The target is an HK97 gp10 family phage protein from Microbacteriaceae, or possibly one domain of it: MLNERGLIAEQEALTRVAKELHGLLGPGDERAEYLGTVLAPVTSERVRAANPNGKYKMSDGQFNALPFTETLRDAVRDLRSATYREGAGTWFSAKVSVTAQGAVSAEYNYDDEPEWDAPVDAVAYLTDLEQFPRDEANQPEWLKAKLAEGRAARRS

The starting binder is a nanobody of 124 residues: EVQLLESGGGEVQPGGSLRLSCAASGFTISDDTMSWYRQAPGKQREWVSYISYNGNTNYAESVKGRFTISRDNAKNTLYLQMSSLRAEDTAVYYCAKMEFLPLGSILLLGPDVWGQGTLVTVKP

Here is the predicted structure of the unmutated complex.
């Protein structure tokens, strides 16, 4: 459980991400979404706007692409740090959404193996856990396997 | 020390135009989302328009095409250009500095600081 100070820091970090996302909304956009998978050395991140006249027709709606700005990237990295839970790590993937009306939602994946659009070196997980340690009791079996693979590769 | 002061209200005939101003002090208006709200007699305060810190704008359906929100960053001043005014636009108009604030378990963009308001009367 986060203490009061950790809850304040997390809320402040989420506020910065929300402010950056809301600021990207253009005419007709109903919602801005950040979707990212993040390890310390490797990321897969995108930003989009839900829009009924959006250029991209997806199974989950219609969208326009939005820029993944430097200030949004910095805010997301601060959010990932602020949502670190001692001994339990931080999230591997997240979705943050902001509606035109300003309603914010955030979903964090701490425990499921994230999906990547291209193969990711297992050493990346090892490097990430050096920055965001996680007790062995809090490591899912897929993560333990990735860490073992990464340690073996590093010795080669 | 954050303060907002509206001006430019007055009486106008239907179909007429007015430009409202909101002078800001104690913060830089281009750092925040700024909004206009209005409150007609006997009604709750309702949102009219916002301009985001990036300059993107949005409007309530009832005012789209008739009202334009803008700002002058050098003067630290927010504006609302109102045209094609109707009797139902009669209200006290407020500017607001917006902030993402907790509401229970969620974060919601809402007014943090209000101005005192300026009265707009559209004659019947």
């Amino acid at each position: 459980m986060l203490n009061e100070r950790g809850l304040i820091a997390e809320q402040e970090a989420l506020t910065r991400v929300a402010k950056e996302l809301h600021g990207l909304l253009g005419p007709g956009d109903e919602r801005a979404e950040y979707l990212g998978t993040v390890l310390a050395p490797v990321t897969s991140e995108r930003v989009r706007a839900a829009n009924p006249n959006g250029k991209y027709k997806m199974s989950d709606g219609q969208f326009n692409a939005l820029p993944f700005t430097e200030t949004l990237r910095d805010a997301v990295r601060d959010l990932r740090s602020a949502t670190y839970r001692e001994g339990a790590g931080t999230w591997f993937s997240a979705k943050v959404s902001v509606t035109a009306q300003g309603a914010v939602s955030a979903e964090y994946n701490y425990d499921d193996e994230p999906e990547w659009d291209a193969p990711v070196d297992a050493v990346a997980y090892l490097t990430d856990l050096e920055q965001f340690p996680r007790d062995e009791a809090n490591q899912p079996e897929w993560l333990k396997a990735k860490l073992a693979e990464g340690r073996a590769a590093r010795r080669s | 020390e954050v303060q907002l002061l509206e001006s430019g209200g007055g009486e106008v005939q239907p179909g007429g135009s007015l430009r409202l101003s909101c002078a800001a002090s104690g913060f830089t208006i281009s750092d925040d989302t700024m909004s206009w709200y209005r409150q007609a007699p006997g009604k709750q305060r309702e949102w009219v328009s916002y301009i985001s810190y990036n300059g993107n704008t949005n409007y309530a359906e009832s005012v789209k095409g008739r009202f334009t929100i803008s700002r002058d960053n050098a003067k630290n001043t927010l504006y609302l250009q109102m045209s094609s005014l109707r009797a139902e636009d009669t209200a006290v108009y407020y500017c607001a500095k917006m902030e993402f604030l907790p509401l229970g378990s969620i974060l919601l963009l809402g007014p943090d600081v209000w101005g005192q308001g300026t009265l707009v009367t559209v004659k019947p």

The site combines a helical stretch of the target, from Gln11 to Leu24, with loop residue Leu25 and strand residues Val98 and Gly102 to Val104. The binder's CDR1 loop meets target Lys19, CDR2 covers the end of the helix, and CDR3 spans helix and strand. Residues are numbered sequentially along each chain, with no antibody numbering scheme. All structures and effects on binding described here are computed, and none has been measured.

## Trial 1: Phe100

Does tyrosine in place of the binder's Phe100 leave binding unchanged?

Result: No, predicted binding drops sharply. In CDR3, Phe100 nestles among target Ala18, Lys19, His22, Val98, Gly102 and Val104. An added hydroxyl may be unwelcome in this largely nonpolar pocket, but the variant cannot be placed reliably, so its contacts are unknown. The starting binder remains the working design.

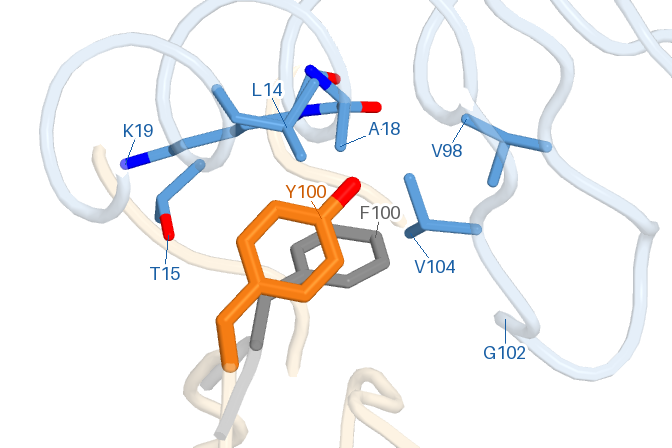
Tyrosine (orange) in place of Phe100 (gray), overlaid on the earlier pose, with target residues (blue) including Ala18, Lys19 and Val104. In every panel, a dashed line is a polar contact in that particular model; the text counts only contacts that most of the models share.

## Trial 2: Phe100

Does isoleucine in place of the binder's Phe100 damage the interface?

Result: Yes, binding is expected to suffer badly. Again no trustworthy pose emerges. Isoleucine is nonpolar but short and branched, which suggests that the pocket asks for size and shape as well as hydrophobicity. Phe100 stays.

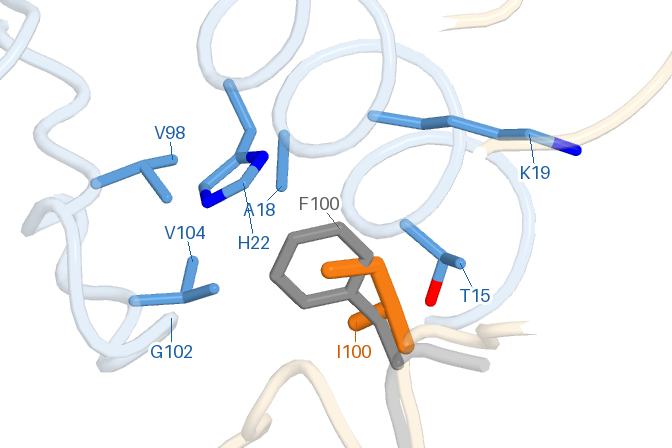
Isoleucine in place of Phe100, with target Ala18, His22, Val98 and Val104.

## Trial 3: Glu99

Is the effect on affinity of glutamine in place of the binder's Glu99 positive, negative or null?

Result: Positive, by prediction. This CDR3 glutamate only grazes target Thr15, and glutamine makes no lasting target contact. Binder Leu107 also loses touch with target Gln11. Removing a charge beside the interface may help, but the contacts do not explain the gain. Gln99 enters the working design.

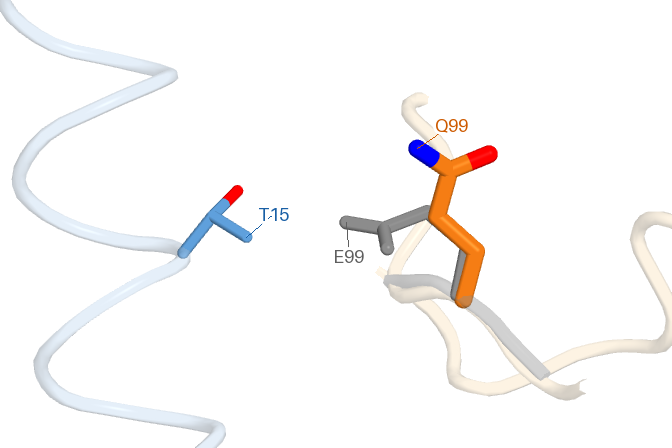
Glutamine in place of Glu99, with target Thr15.

## Trial 4: Thr33 and Pro102

Do phenylalanine in place of Thr33 and leucine in place of Pro102, made together, affect how the binder binds?

Result: They seem to: modelled binding weakens greatly. Beforehand, Thr33 in CDR1 brushes target His22, and Pro102 in CDR3 rests against target Gln11. The variant has no dependable pose, and either swap or both could be responsible. Neither is kept.

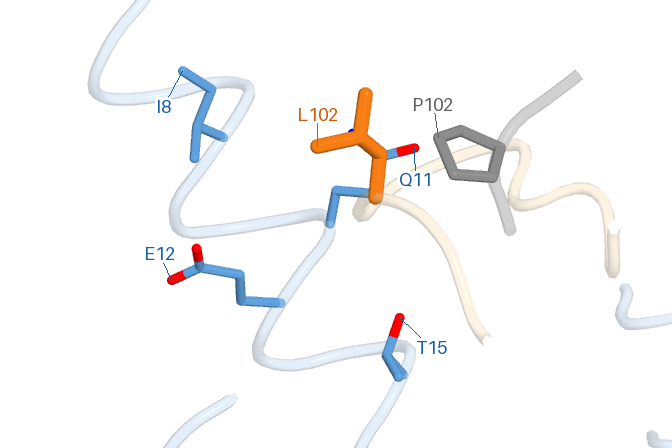
Leucine in place of Pro102, overlaid on the earlier pose, with target Ile8, Gln11, Glu12 and Thr15.

## Trial 5: Leu107

Is binding the same with lysine in place of the binder's Leu107?

Result: No, computed binding falls steeply. Leu107, in CDR3, lies against target Leu14, Thr15 and Val104, and its backbone hydrogen-bonds to that of Val104. Lysine holds none of these contacts, and the pose shifts: binder Leu101 and Leu103 now pair with the target strand, while binder Pro102, Leu108 and Leu109 lose packing. This mostly nonpolar patch probably cannot accommodate a charge. Leu107 stays.

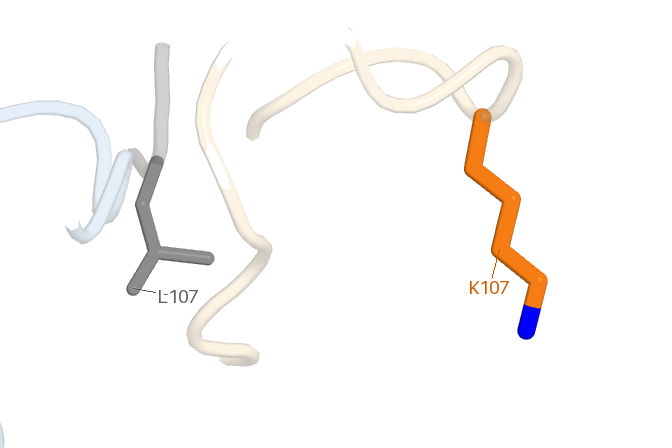
Lysine in place of Leu107, with the old binder overlaid on the new pose and no target residue near enough to draw.

## Trial 6: Asn54

Can you tell whether tryptophan in place of the binder's Asn54 harms the interface?

Result: Yes, predicted binding suffers. Asn54, in CDR2, touches target Gly23 and hydrogen-bonds to its backbone. Tryptophan still touches Gly23 but bonds to target Glu20 instead. Binder Ser52 picks up a bond to the Gly23 backbone, and binder Leu107 regains target Gln11. These gains leave the decline unexplained, though the large ring may fit the helix end poorly. The swap is dropped.

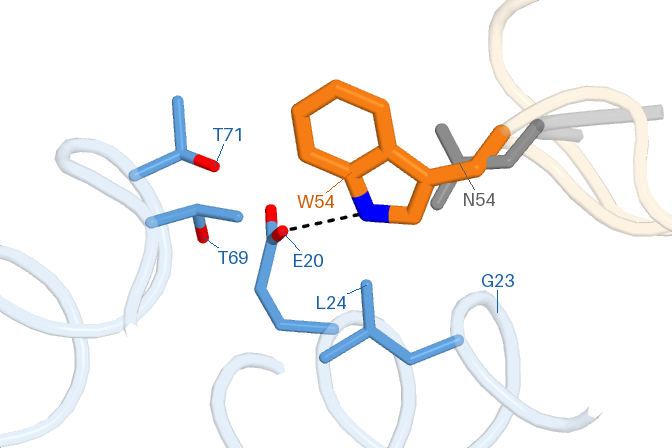
Tryptophan in place of Asn54, with target Glu20, Gly23 and Leu24.

## Trial 7: Tyr53

Does histidine in place of the binder's Tyr53 have a positive, negative or null effect on affinity?

Result: The computed effect is positive. Tyr53, in CDR2, lies along target Lys19, Glu20 and Gly23 and hydrogen-bonds to Glu20. Histidine gives up only the Gly23 contact, while binder Leu107 regains target Gln11. The smaller ring may make the Glu20 bond with a more comfortable fit. His53 joins the working design.

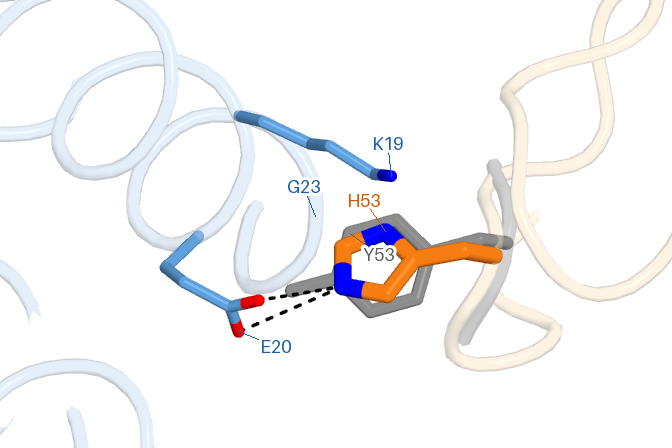
Histidine in place of Tyr53, with target Lys19, Glu20 and Gly23.

## Trial 8: Phe100

Does tryptophan in place of the binder's Phe100 affect its hold on the target?

Result: It seems to: predicted binding weakens. Tryptophan keeps all of phenylalanine's pocket partners and reaches target Thr15 too, while binder Leu107 leaves target Gln11. The double ring is perhaps too bulky for a close fit, so touching more of the target need not help. Phe100 stays.

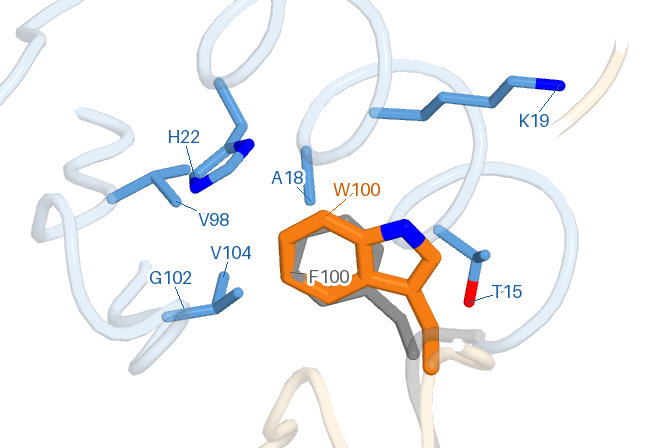
Tryptophan in place of Phe100, with target Thr15, Ala18, His22 and Val104.

## Trial 9: Pro102

Does tyrosine in place of the binder's Pro102 leave binding as it was?

Result: No, modelled binding goes up. Both residues sit against target Gln11, which binder Leu107 ceases to touch. Tyrosine may offer the glutamine a broader face or let CDR3 relax, though the contacts alone do not settle the cause. Tyr102 is carried forward.

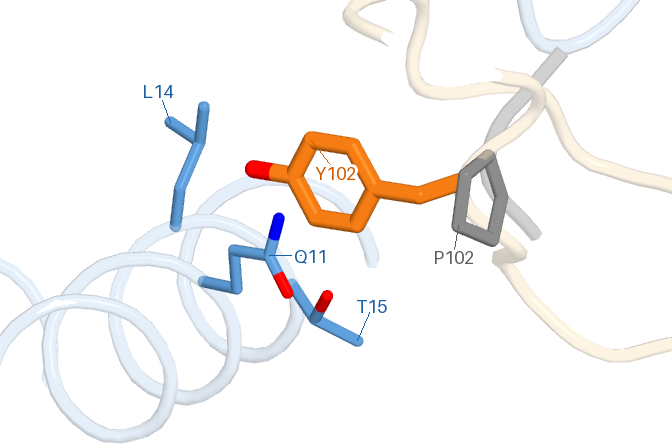
Tyrosine in place of Pro102, with target Gln11, Leu14 and Thr15.

## Trial 10: Asn54 and Leu108

Is the interface damaged when the binder has both leucine in place of Asn54 and glutamine in place of Leu108?

Result: No, binding is expected to benefit. Leu54 gives up the hydrogen bond to target Gly23 but still touches it, and adds nonpolar contact with target Leu24. Binder Ser52 also settles against Gly23. In CDR3, Gln108 keeps leucine's contact with target Ala103 and adds hydrogen bonds to the backbone of target Gln101 and Gly102. Either swap could help, and this trial cannot divide the credit. Both enter the working design.

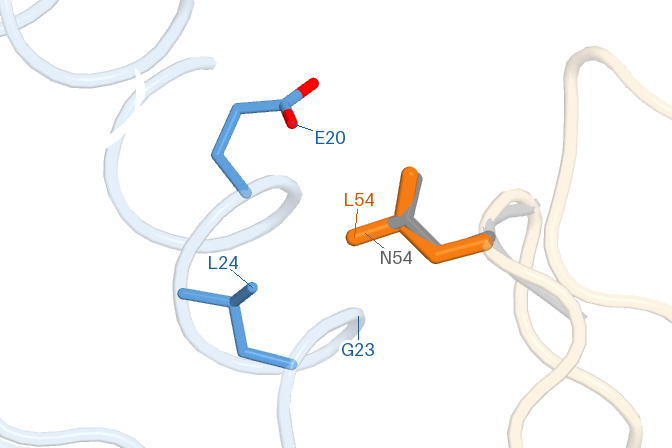
Leucine in place of Asn54, with target Glu20, Gly23 and Leu24.

## Trial 11: Leu109

Is glycine in place of the binder's Leu109 positive, negative or neutral for affinity?

Result: Negative, as modelled. Leu109, in CDR3, leans on target His22 and Gly102 and pairs backbone to backbone with Gly102. Glycine keeps only the backbone bond, and binder Gln108 slips off target Ala103. Binder Met98 now touches His22 and binder Asn58 bonds to the backbone of target Gly26, but these apparently cannot make up for lost packing and a possibly looser loop. Leu109 stays.

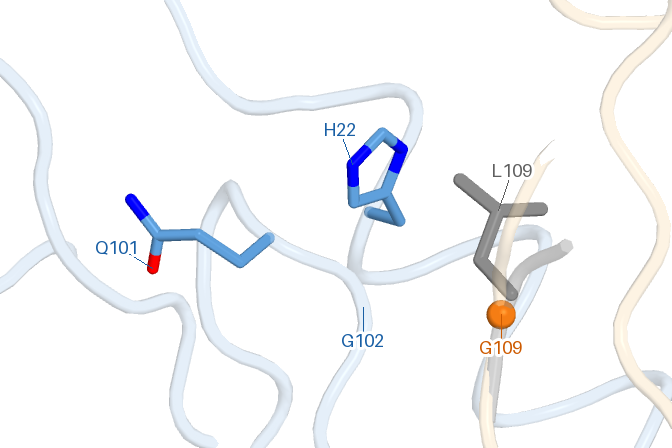
Glycine in place of Leu109, with target His22, Gln101 and Gly102.

## Trial 12: Asn56

Can you tell whether aspartate in place of the binder's Asn56 affects binding?

Result: It appears to: computed binding weakens. Asn56, in CDR2, hydrogen-bonds to the backbone of target Gly23 and rests on target Leu25. Aspartate keeps only the Leu25 contact. It cannot donate a hydrogen bond to a backbone carbonyl, and its charge is probably costly beside that oxygen and a leucine. Asn56 stays.

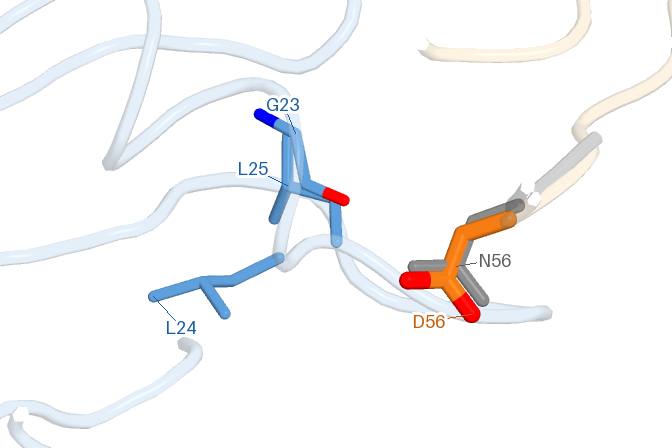
Aspartate in place of Asn56, with target Gly23, Leu24 and Leu25.

## Trial 13: Asn56

Does methionine in place of the binder's Asn56 leave binding unchanged?

Result: Yes, predicted binding is about the same. Methionine also loses the bond to target Gly23, but it touches target Leu24 as well as Leu25. Nonpolar packing seems able to replace that bond, whereas aspartate brings a charge and no new contact. With no clear gain, the working design keeps Asn56.

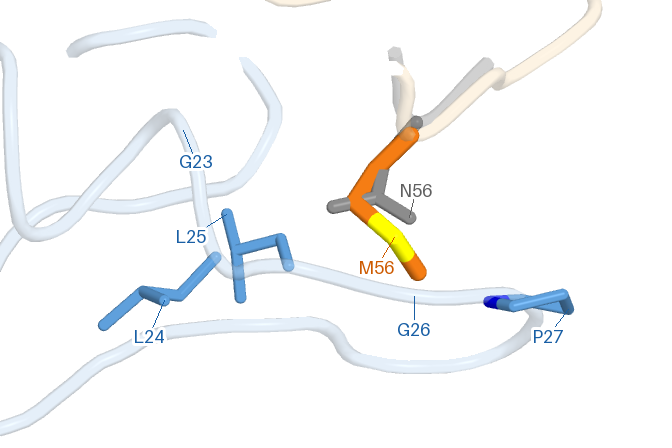
Methionine in place of Asn56, with target Gly23, Leu24 and Leu25.

## Trial 14: Leu54

Would lysine in place of the binder's Leu54 damage the interface?

Result: Yes, binding is expected to suffer. Lysine keeps leucine's contacts with target Gly23 and Leu24 and adds a salt bridge to target Glu20. Surface salt bridges often barely repay the cost of shedding water, and leucine may simply suit the nonpolar neighbour better. Leu54 stays.

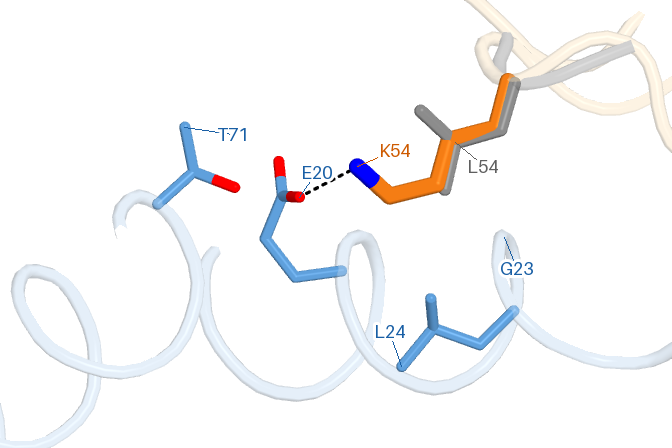
Lysine in place of Leu54, with target Glu20, Gly23 and Leu24.

## Trial 15: His53

Is the effect of leucine in place of the binder's His53 positive, negative or null?

Result: Strongly negative for predicted affinity. Histidine touches target Lys19 and Glu20 and hydrogen-bonds to Glu20, whereas leucine retains only Lys19. Since tyrosine also makes that bond, a ring bearing a hydrogen-bond donor seems important here. His53 stays.

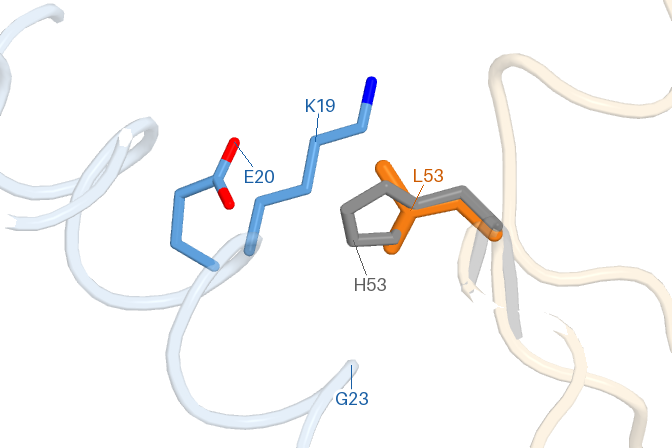
Leucine in place of His53, with target Lys19, Glu20 and Gly23.

## Trial 16: Phe100

Does alanine in place of the binder's Phe100 change how it binds?

Result: It seems to: modelled binding is far weaker. Alanine loses all of the ring's pocket contacts and touches only target Thr15. Binder Leu109 gains target Ala18 and Lys19, and binder Tyr102 bonds to the backbone of target Gln11. However, binder Asp31 and His53 let go of Lys19, and binder Gln108 loses target Ala103. The ring probably both fills the pocket and steadies the contacts around it. Phe100 stays.

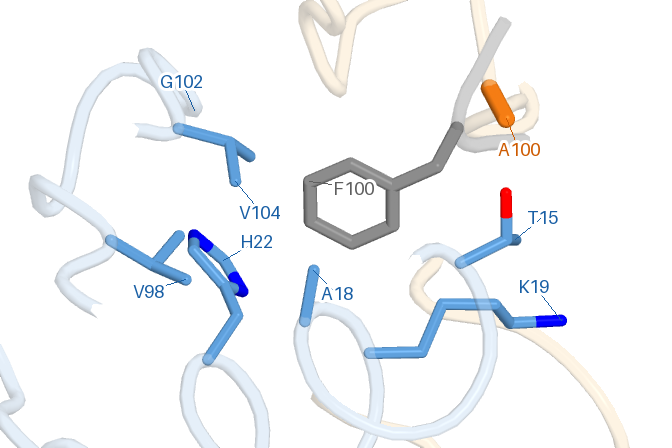
Alanine in place of Phe100, with target Thr15, Ala18, Lys19 and His22.

## Trial 17: Phe100

In the present working design, does tyrosine in place of the binder's Phe100 leave binding unchanged?

Result: No, predicted binding goes down, though less steeply than in trial 1. Tyrosine touches target Thr15, Ala18, Lys19 and Val104 and hydrogen-bonds to the Ala18 backbone, but loses target His22, Val98 and Gly102. Satisfying the hydroxyl appears to draw the ring away from part of the pocket. Phe100 stays.

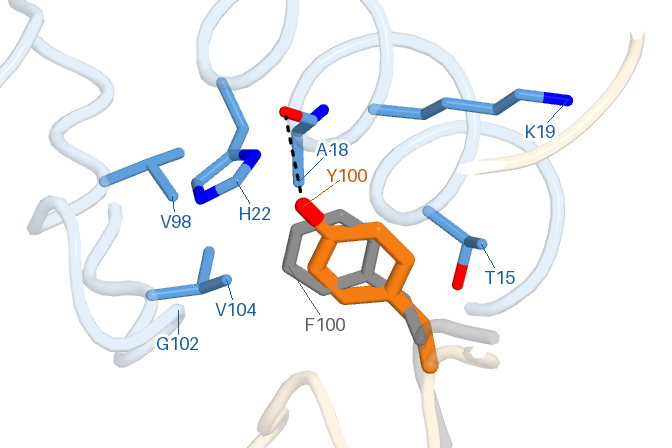
Tyrosine in place of Phe100, with target Ala18, His22, Val98 and Gly102.

## The design and its target

The best design of the series is the one from trial 10: EVQLLESGGGEVQPGGSLRLSCAASGFTISDDTMSWYRQAPGKQREWVSYISHLGNTNYAESVKGRFTISRDNAKNTLYLQMSSLRAEDTAVYYCAKMQFLYLGSILQLGPDVWGQGTLVTVKP

It differs from the start by His53, Leu54, Gln99, Tyr102 and Gln108. It is predicted to bind far better, and its interface is modelled with confidence.

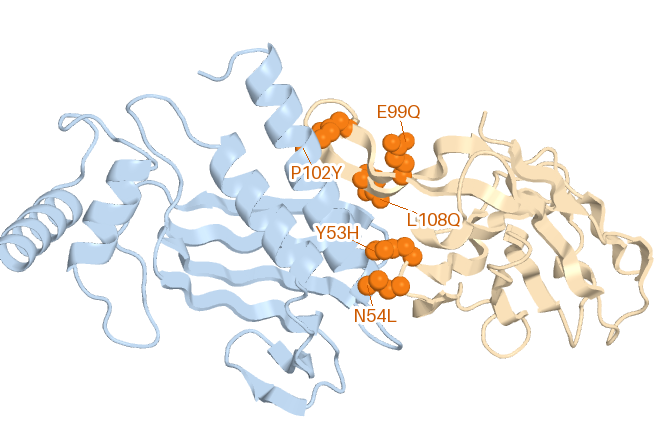
The whole final complex, with the target pale blue, the binder pale orange and the side chains that differ from the start as orange spheres.

The predictions favor a nonpolar CDR3 core between the target's helix and strand. Binder position 100 does best with phenylalanine, ahead of the smaller, larger and more polar residues tried. Leucines at 107 and 109 combine packing with backbone pairing to the strand. Tyrosine is preferred to proline at 102, and glutamine to glutamate at 99.

At the helix end, the predictions favor a ring at binder position 53 that can hydrogen-bond to target Glu20, with histidine ahead of tyrosine, and an uncharged asparagine or methionine at 56. Leucine at 54, against target Leu24, and glutamine at 108, bonding to the target backbone, are favored as a pair. Binder Asp31 and Asp32 hold target Lys19 in both the starting and final models, though no trial tests them.

The changes to avoid, by prediction, are lysine at binder position 54 or 107, aspartate at 56, tryptophan's bulk at 54 or 100, loss of the polar ring at 53, and trimming the side chain at 100 or 109.